Redesigning an antibody Fv against an Emticicia HTH LytTR-type domain-containing protein

Target sequence: MMNTVKILHKKRVFADEIVMLKGNVNYTELHFKNGKKIILAKTLKILYSTFSEHGFFRINRSNAVNIRYLSKTLENYAVVKLVNNVELNVSRRRRKHLKEFIYETTNI

Starting Fv, numbered sequentially along each chain: VH: QVQLKQSGPGLVQPGGSLSITCTVSGFSDGIDYDHWVRQSPGKGLEWLGVIEDDGDAKYNTPFTSRLSINKDNSKSQVFFKMNSLQSNDTAIYYCARMEIAEEPDSLYWGQGTLVTVSA VL: DIQMTQSPVILSVSPGERVSFSCRASQSVSSYLHWYQQRTNGSPRLLIKYATTLESGIPSRFSGSGSGTDFTLSINSVESEDIADYYCQQSSSSTRTFGAGTKLELK

Here is the predicted structure of the unmutated complex.
């Protein structure tokens, strides 16, 4: 199966086209690399459970990022910068896990 | 574009030490991982360890007591040092850089350093 | 350590033929499986990452498939420049391991 993720009953998206998930209590925004956004009436927790197998890492309560589109980290993994120049804070508890996750996703 | 150049071939006596310098040229402001891999007739390709930008290193278990990887980011150099070499350590040693950058991830290899351990 | 078993040891084919390389892991590596090409006297060259993703600059005749423990690299029409050794490598564990390789040669 190509790198797709089920987001609705009969709808799938390519995970490698999505830069990040942004949650807001009752809904989640899917941000695509081409600038497109899709809004789903699902919590970030629910969507992350599906996307986490596709290189996504939840960096804080509101955001999960696709490591594929990470351009750099700052301040010892306290901040991530994505290829679209968005900078996001990493929760203190997640920083060590983020460092390990990034290493685990290298191709050597 | 990134290029990796390794210091030249080595002849090492049994029990001796090996030092290889991998010099990285080209511009990168992403996340870098510098891996070391060797290739021998007996064991094929064998991962030895990795060092991150912050100097944090991980080693393959058999090598933890005799392998040290360090780096100097100001000189864009990675240093590989292994002690207590024996004949079965004869191999081609490679450095390899994995860059996580704005474009798709990139993996670059050094040219290899032939190391011969002879009695 | 996760053992990577490649088969066959040698593949002999004519130009234009389709070939497949097999790689089996001793335990699940999910999709964290990568394929390399190594020509005589050359360094390894990444072909396929994460089981199915073609590395930039690699010809579209190369493809990868599989997940878990069984993986395949395919060349849909072999060219003379494809004569090389091919290796699989897993990154599922912090200790990376490689297969022993498959040599591709022309008849």
């Amino acid at each position: 199966m190509m790198n797709t993720v089920k987001i609705l009953h009969k709808k799938r998206v390519f995970a490698d086209e999505i830069v990040m998930l942004k949650g807001n209590v009752n809904y989640t925004e899917l941000h695509f690399k081409n600038g497109k956004k899709i809004i789903l009436a699902k919590t970030l927790k629910i969507l992350y459970s599906t996307f986490s197998e596709h290189g996504f890492f939840r960096i804080n309560r509101s955001n999960a990022v696709n490591i594929r589109y990470l351009s750099k980290t700052l301040e010892n993994y306290a901040v991530v910068k994505l290829v679209n120049n968005v900078e996001l804070n990493v929760s203190r508890r997640r920083r060590k896990h983020l460092k390990e996750f990034i290493y685990e996703t290298t191709n050597i | 574009q990134v290029q990796l150049k390794q210091s030249g071939p080595g002849l090492v006596q049994p029990g001796g030490s090996l030092s290889i310098t991998c010099t990285v040229s080209g511009f990168s402001d992403g996340i870098d991982y510098d891996h070391w891999v060797r290739q021998s007739p007996g064991k094929g390709l064998e991962w030895l360890g990795v060092i991150e930008d912050d100097g944090d290193a991980k080693y393959n278990t058999p090598f933890t007591s005799r392998l040290s990887i360090n780096k100097d980011n100001s000189k864009s150099q990675v240093f590989f040092k292994m002690n207590s070499l024996q004949s079965n350590d004869t191999a081609i040693y490679y450095c390899a850089r994995m860059e996580i950058a704005e474009e798709p991830d990139s993996l670059y290899w050094g040219q290899g350093t032939l190391v011969t351990v002879s009695a | 350590d996760i053992q990577m078993t490649q088969s066959p040891v040698i593949l002999s084919v004519s130009p234009g033929e389709r070939v497949s390389f097999s790689c089996r892991a001793s335990q699940s590596v999910s999709s964290y499986l990568h394929w390399y090409q190594q020509r005589t006297n050359g360094s390894p060259r990444l072909l396929i990452k994460y089981a199915t993703t073609l590395e930039s600059g690699i010809p579209s005749r190369f493809s990868g498939s599989g997940s878990g423990t069984d993986f395949t690299l395919s060349i849909n029409s072999v060219e003379s420049e494809d004569i090389a050794d091919y290796y699989c490598q897993q990154s599922s564990s912090s200790t990376r391991t490689f297969g022993a390789g498959t040599k591709l040669e022309l008849k």

All structures and binding effects here come from computer prediction, so they are at best reasonable estimates, not measurements.

Round 1. Light Y32 grazes target E104 and T105, and light S94 hydrogen-bonds through its backbone to target Y103. What do light Y32->W and S94->V do together?

Result: Predicted affinity falls, and the starting design remains the parent sequence. The variant cannot be placed reliably on the target, so contacts offer no explanation.

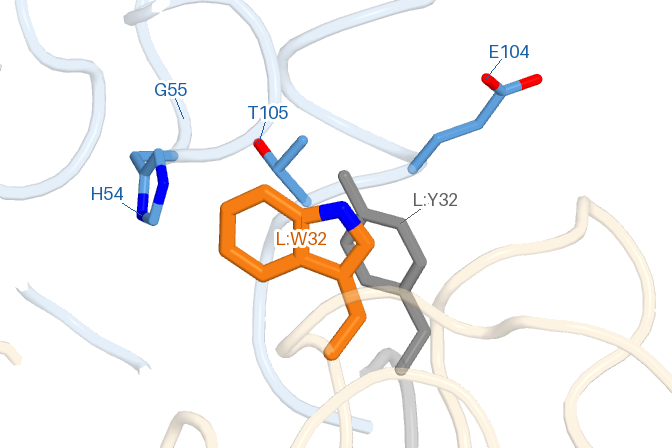
Light Y32->W near target E104 and T105, with the old side chain gray, the new one orange and target residues blue. The close-ups each come from a single predicted structure, whose polar contacts are dashed; some don't hold up in repeat predictions, and the text doesn't count them.

Round 2. Heavy A101 brushes target L70 and S71. Light S91 hydrogen-bonds to the target T106 backbone, while light R96 bonds to target Y103, T106 and I108. What follows from heavy A101->E with light S91->T and R96->Q?

Result: Predicted affinity falls sharply, leaving the parent sequence in place. No dependable pose emerges. Glutamine is shorter than arginine and uncharged, so it may fail to sustain those bonds, though the other replacements could also contribute.

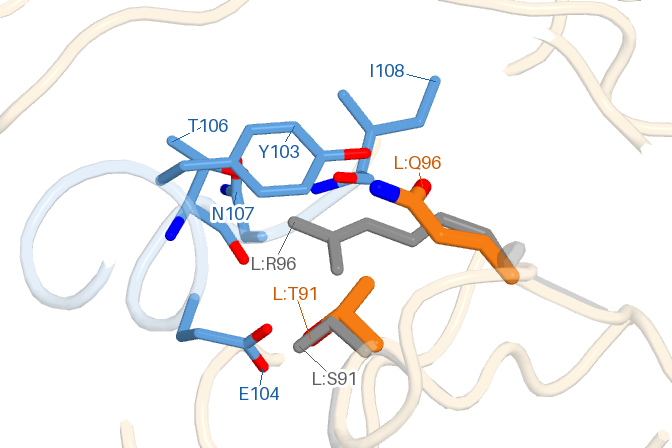
Light S91->T and R96->Q, overlaid on the parent pose near target Y103, T106 and I108.

Round 3. Heavy A101 still lies lightly against target L70 and S71, and light S91 bonds to the target T106 backbone. How does heavy A101->G with light S91->R compare?

Result: Predicted affinity rises, and this becomes the parent sequence. Light R91 forms a salt bridge with target E104, packs against E104 and I108, and hydrogen-bonds to the backbone of Y103, E104 and N107. Heavy G101 keeps the same faint contacts. The arginine's reach and charge are the likelier cause, but the pair is not separated.

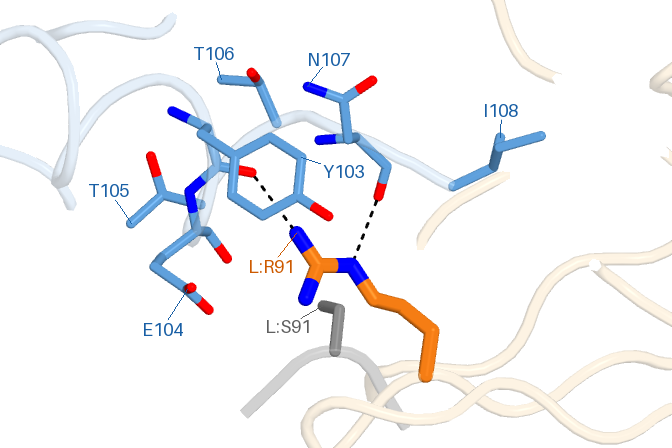
Light S91->R beside target Y103, E104, N107 and I108.

Round 4. Heavy M98 skims target T106, N107 and I108, heavy L107 rests on I108, and light Y50 packs against target T106 and bonds to the T105 and T106 backbone. What about heavy M98->F and L107->Y with light Y50->D?

Result: The variant scores below the parent sequence and is dropped. Heavy F98 packs against target T106 and N107, and heavy Y107 against I108, but light D50 makes no lasting contact. Light R91 also loses its salt bridge to target E104. The lost polar contacts may outweigh the added aromatic packing.

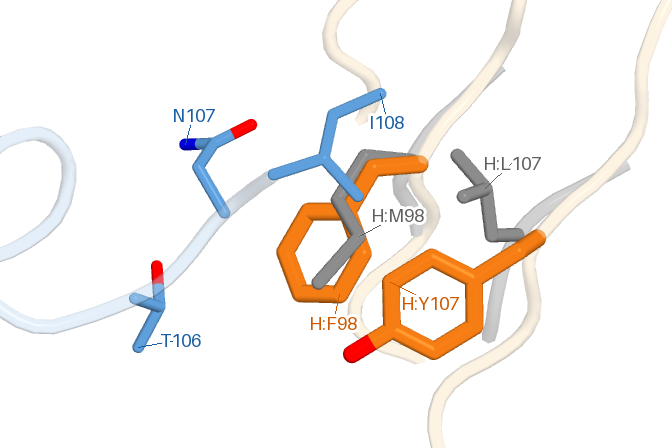
Heavy M98->F and L107->Y near target T106, N107 and I108.

Round 5. Light Y50 bonds to the backbone of target T105 and T106, and light R96 to target Y103 and the I108 backbone. What happens with light Y50->L and R96->L?

Result: A steep fall in predicted affinity rules out the pair. The pose is uncertain, but leucine side chains cannot hydrogen-bond, which plausibly costs both positions their hold.

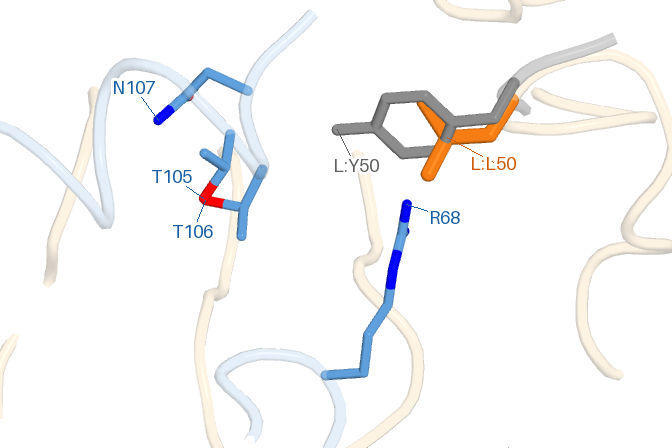
Light Y50->L, overlaid on the parent pose near target T105 and T106.

Round 6. Heavy I31 sits against target L70, K72, T73 and I102, and heavy D56 forms a salt bridge with target K99. How do heavy I31->S and D56->V fare?

Result: They score far below the parent sequence, which stays. Heavy S31 hydrogen-bonds to target T73 and Y77, and heavy I100 now touches target I102, but heavy V56 has no steady partner. The new contacts apparently cannot repay the loss of isoleucine packing and a charge pair.

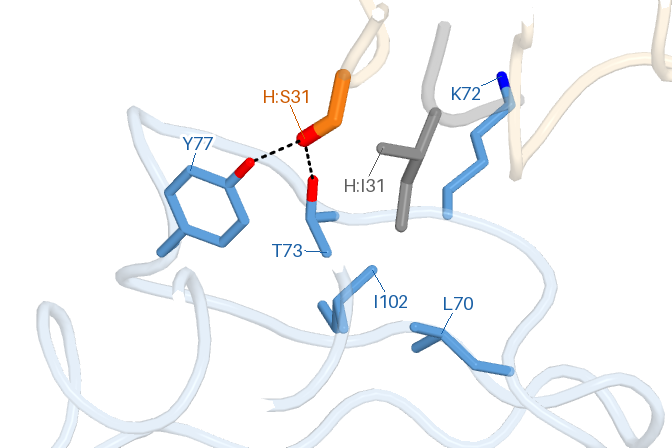
Heavy I31->S among target L70, T73, Y77 and I102.

Round 7. Heavy K58 lies against target Y103, heavy L107 against target I108, and light R96 bonds to both. What is the effect of heavy K58->L and L107->K with light R96->Y?

Result: Predicted affinity falls a long way, with no trustworthy pose, and none is kept. A lysine charge beside the nonpolar side chain of target I108 may be costly, and tyrosine is unlikely to reproduce arginine's bonding.

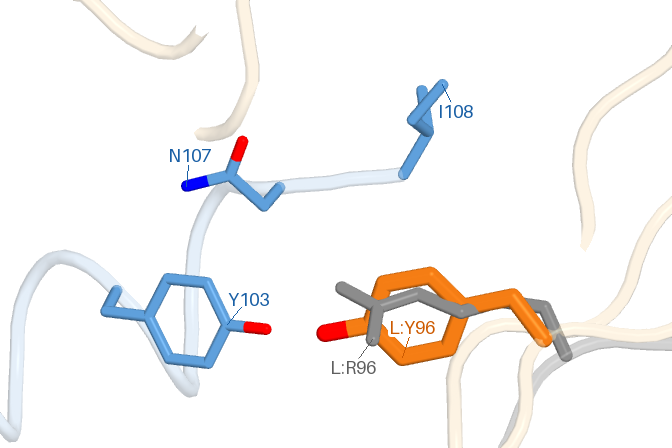
Light R96->Y, overlaid on the parent pose near target Y103, N107 and I108.

Round 8. Heavy M98 only skims target T106, N107 and I108, and heavy D105 has no steady contact. What do heavy M98->N and D105->F bring?

Result: The pair scores above the parent sequence and takes its place. Heavy N98 hydrogen-bonds to the backbone of target T106 and I108, while heavy F105 packs against T106, N107 and I108. Heavy E52 also gains a salt bridge to target K99, and heavy P104 meets target R68 and T106. The target's C-terminal tail seems to suit an amide at its backbone and a ring covering it, though their shares are unknown.

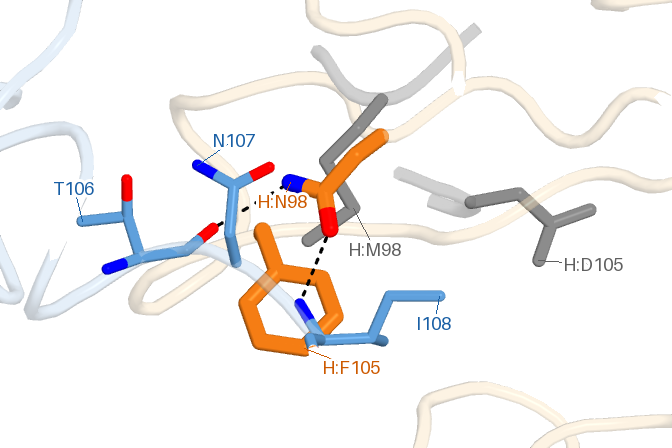
Heavy M98->N and D105->F around target T106, N107 and I108.

Round 9. Heavy E52 now pairs with target K99, while light S93 has no regular target contact. Where do heavy E52->F and light S93->G lead?

Result: Predicted affinity falls, so the round 8 design remains the parent sequence. Heavy F52 trades the salt bridge for packing against target K99 and Y103, and light G93 just reaches target E104. Either that trade or glycine's added loop flexibility could be responsible.

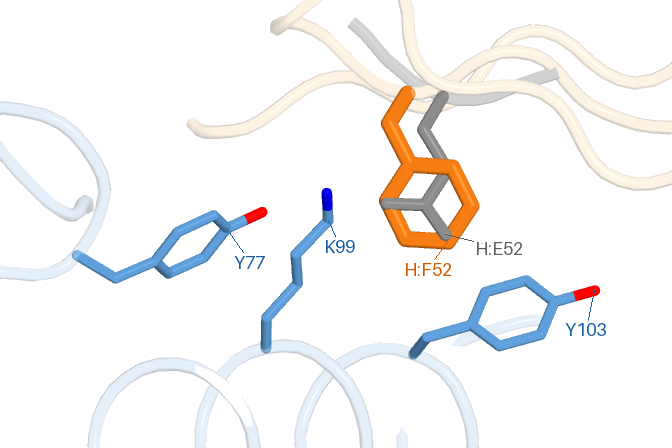
Heavy E52->F near target K99 and Y103.

Round 10. Heavy D54 and D56 each form a salt bridge with target K99. What comes of heavy D54->Q and D56->Y?

Result: This variant scores below the parent sequence and is set aside. Neither new side chain holds a target contact. Removing two negative charges beside the lysine is the likely cost.

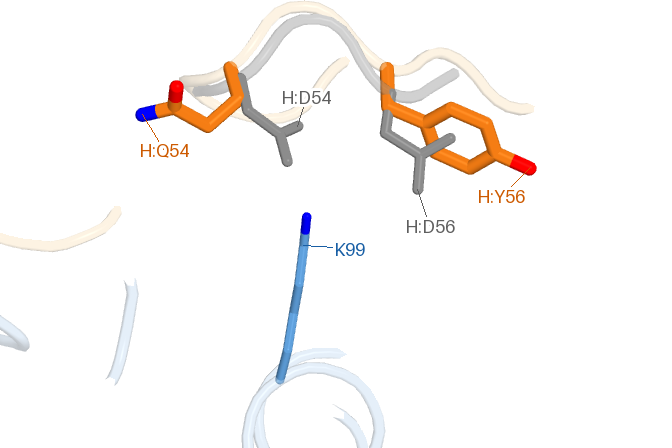
Heavy D54->Q and D56->Y near target K99.

Round 11. Heavy G101 grazes target L70, S71 and V83, and heavy L107 packs against target I108. How does the design respond to heavy G101->R and L107->V?

Result: Predicted affinity falls, and the parent sequence stands. Heavy V107 still meets target I108, but heavy R101 finds no partner. Heavy E52 loses its bridge to target K99, and heavy E103 leaves target Y69. A bulky arginine may shift the loop, or valine may fit less snugly.

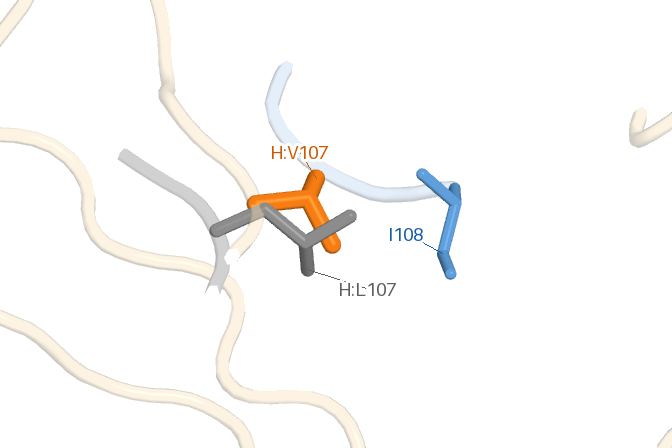
Heavy L107->V beside target I108.

Round 12. Heavy Y33 packs against target Y103 and N107, and heavy D56 pairs with target K99. What do heavy Y33->D and D56->E change?

Result: The variant scores well below the parent sequence and is discarded. Without a reliable pose the cause is uncertain. Aspartate gives up the ring's packing surface, and glutamate, though still acidic, may be too long for the position.

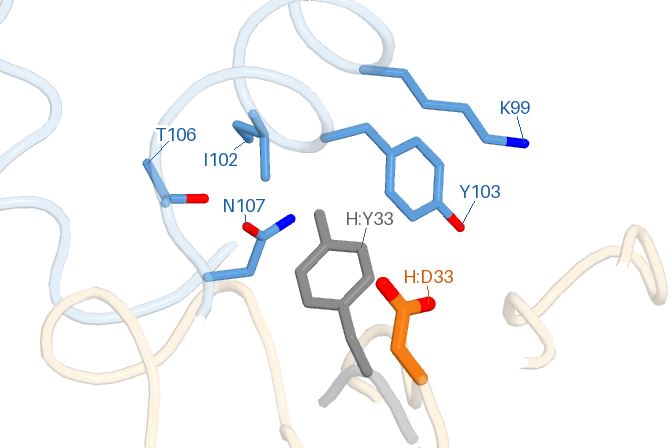
Heavy Y33->D near target Y103 and N107.

Round 13. Heavy N98 bonds to the backbone of target T106 and I108, and heavy P104 rests against target R68 and T106. What is the outcome of heavy N98->D and P104->N?

Result: Predicted affinity falls steeply, no convincing pose appears, and the parent sequence is retained. Aspartate lacks asparagine's hydrogen-bond donor and may be repelled by backbone oxygens or the carboxylate at the end of the target chain. Losing proline's packing could add to this.

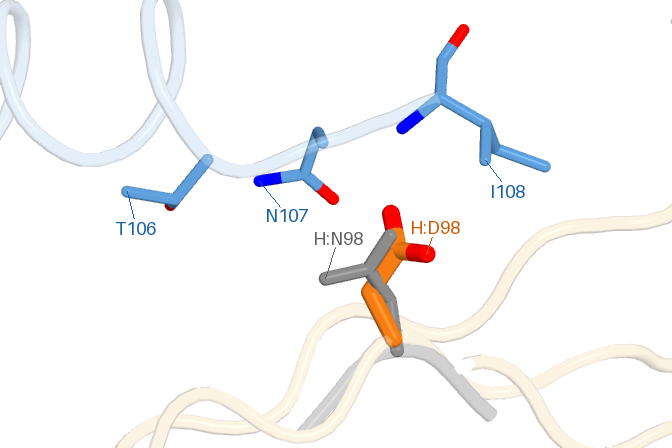
Heavy N98->D, overlaid on the parent pose near target T106, N107 and I108.

Round 14. Heavy E52 pairs with target K99, heavy P104 touches target R68 and T106, and light Y32 now has no steady contact. What happens with heavy E52->F and P104->L plus light Y32->R?

Result: Predicted affinity rises, and all three enter the parent sequence. Light R32 forms a salt bridge and a backbone hydrogen bond with target E104. Heavy F52 packs against target K99 and Y103, and heavy L104 against R68. Heavy E102 gains a bridge to target K33 and contacts with R68 and Y69, while heavy D29 loses its bridge to target K72. Since heavy F52 also appears in round 9, the gain may owe more to its new companions.

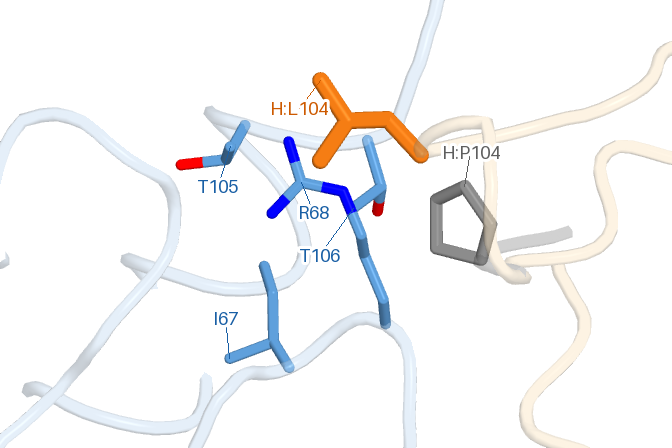
Heavy P104->L near target R68 and T106.

Round 15. Heavy D56 still pairs with target K99, and light H34 lies against target I108. How do heavy D56->E and light H34->I compare?

Result: They score far below the parent sequence and are not adopted. The pose is too uncertain to explain this. Heavy D56->E is shared with round 12, which suggests that acid length matters, but it is never tested alone.

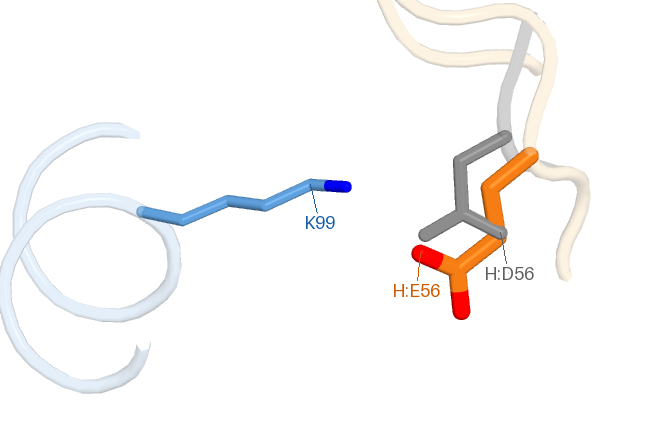
Heavy D56->E, overlaid on the parent pose near target K99.

Round 16. Heavy F105 packs against target T106 and I108. Light R91 bridges to target E104, touches I108 and bonds to the N107 backbone. What do heavy F105->W and light R91->S do?

Result: Predicted affinity stays about level, and the parent sequence is kept. Heavy W105 packs against target I102, T105 and T106 and hydrogen-bonds to T105 and N107, while light S91 makes only faint contact. The larger ring may offset the arginine's loss, or light R32 may make a second charge at target E104 less necessary.

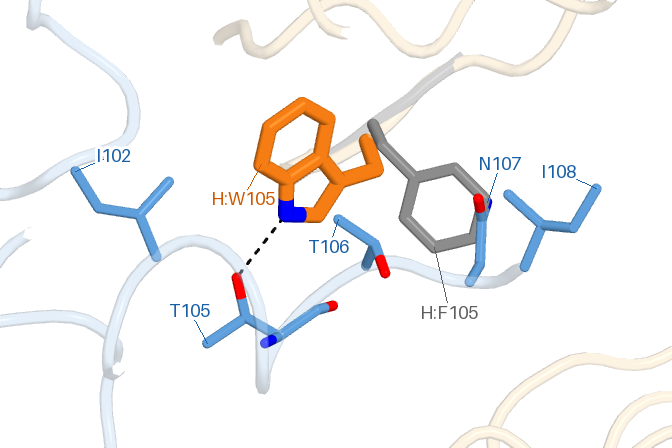
Heavy F105->W among target I102, T105, T106 and N107.

Round 17. Heavy Y33 contacts target Y103 and N107, heavy L104 contacts R68, and heavy F105 contacts T106 and I108. What follows from heavy Y33->M, L104->P and F105->W?

Result: A large fall in predicted affinity leaves the parent sequence unchanged. Heavy M33 packs against target I102 and N107 but misses Y103, and heavy H35 loses its hydrogen bond to N107. Heavy P104 still touches target R68, and heavy W105 covers T106, N107 and I108. Losing the tyrosine ring is a plausible cause, as in round 12, but the other replacements cannot be excluded.

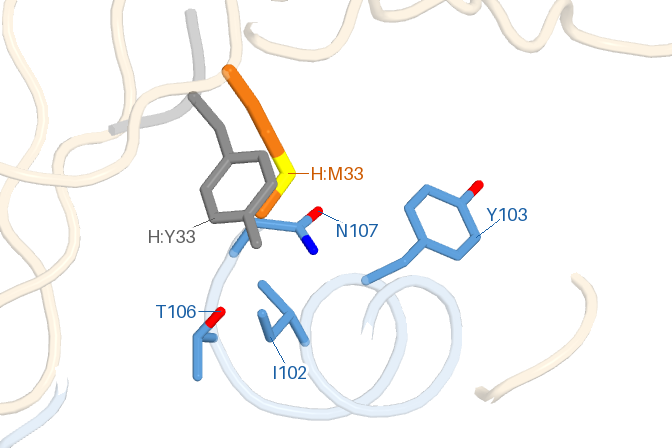
Heavy Y33->M near target I102, Y103 and N107.

The best design overall is that of round 14, with predicted affinity far above the start and a confidently modelled interface. It carries heavy E52->F, M98->N, A101->G, P104->L and D105->F, and light Y32->R and S91->R.

Final sequence: VH: QVQLKQSGPGLVQPGGSLSITCTVSGFSDGIDYDHWVRQSPGKGLEWLGVIFDDGDAKYNTPFTSRLSINKDNSKSQVFFKMNSLQSNDTAIYYCARNEIGEELFSLYWGQGTLVTVSA VL: DIQMTQSPVILSVSPGERVSFSCRASQSVSSRLHWYQQRTNGSPRLLIKYATTLESGIPSRFSGSGSGTDFTLSINSVESEDIADYYCQQRSSSTRTFGAGTKLELK

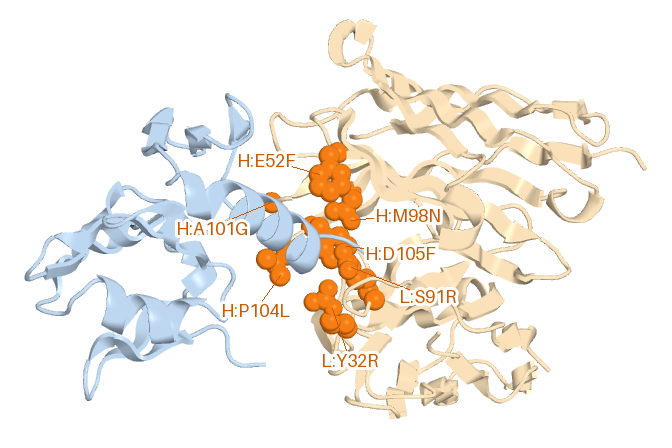
The final complex, with the target pale blue, the binder pale orange and side chains that differ from the start as orange spheres.

The predictions favor a binder that wraps the target's C-terminal stretch, K99 to I108. Its backbone wants hydrogen-bond donors, supplied by heavy N98 and light Y50, R91 and R96. Target I108 suits the packing of heavy F105 and L107 and light H34, and target Y103 suits the ring of heavy Y33. Target K99 favors the short acids heavy D54 and D56, and target E104 an arginine at light 32 or 91. At the edge, heavy I31 packs against target L70 and T73, and heavy 101 is best kept small.

The predictions argue against replacing light R96, Y50 or heavy Y33, removing or lengthening those acids, and putting an acid at heavy 98 or a lysine at heavy 107. Because every round combines replacements, each single-position preference remains an inference.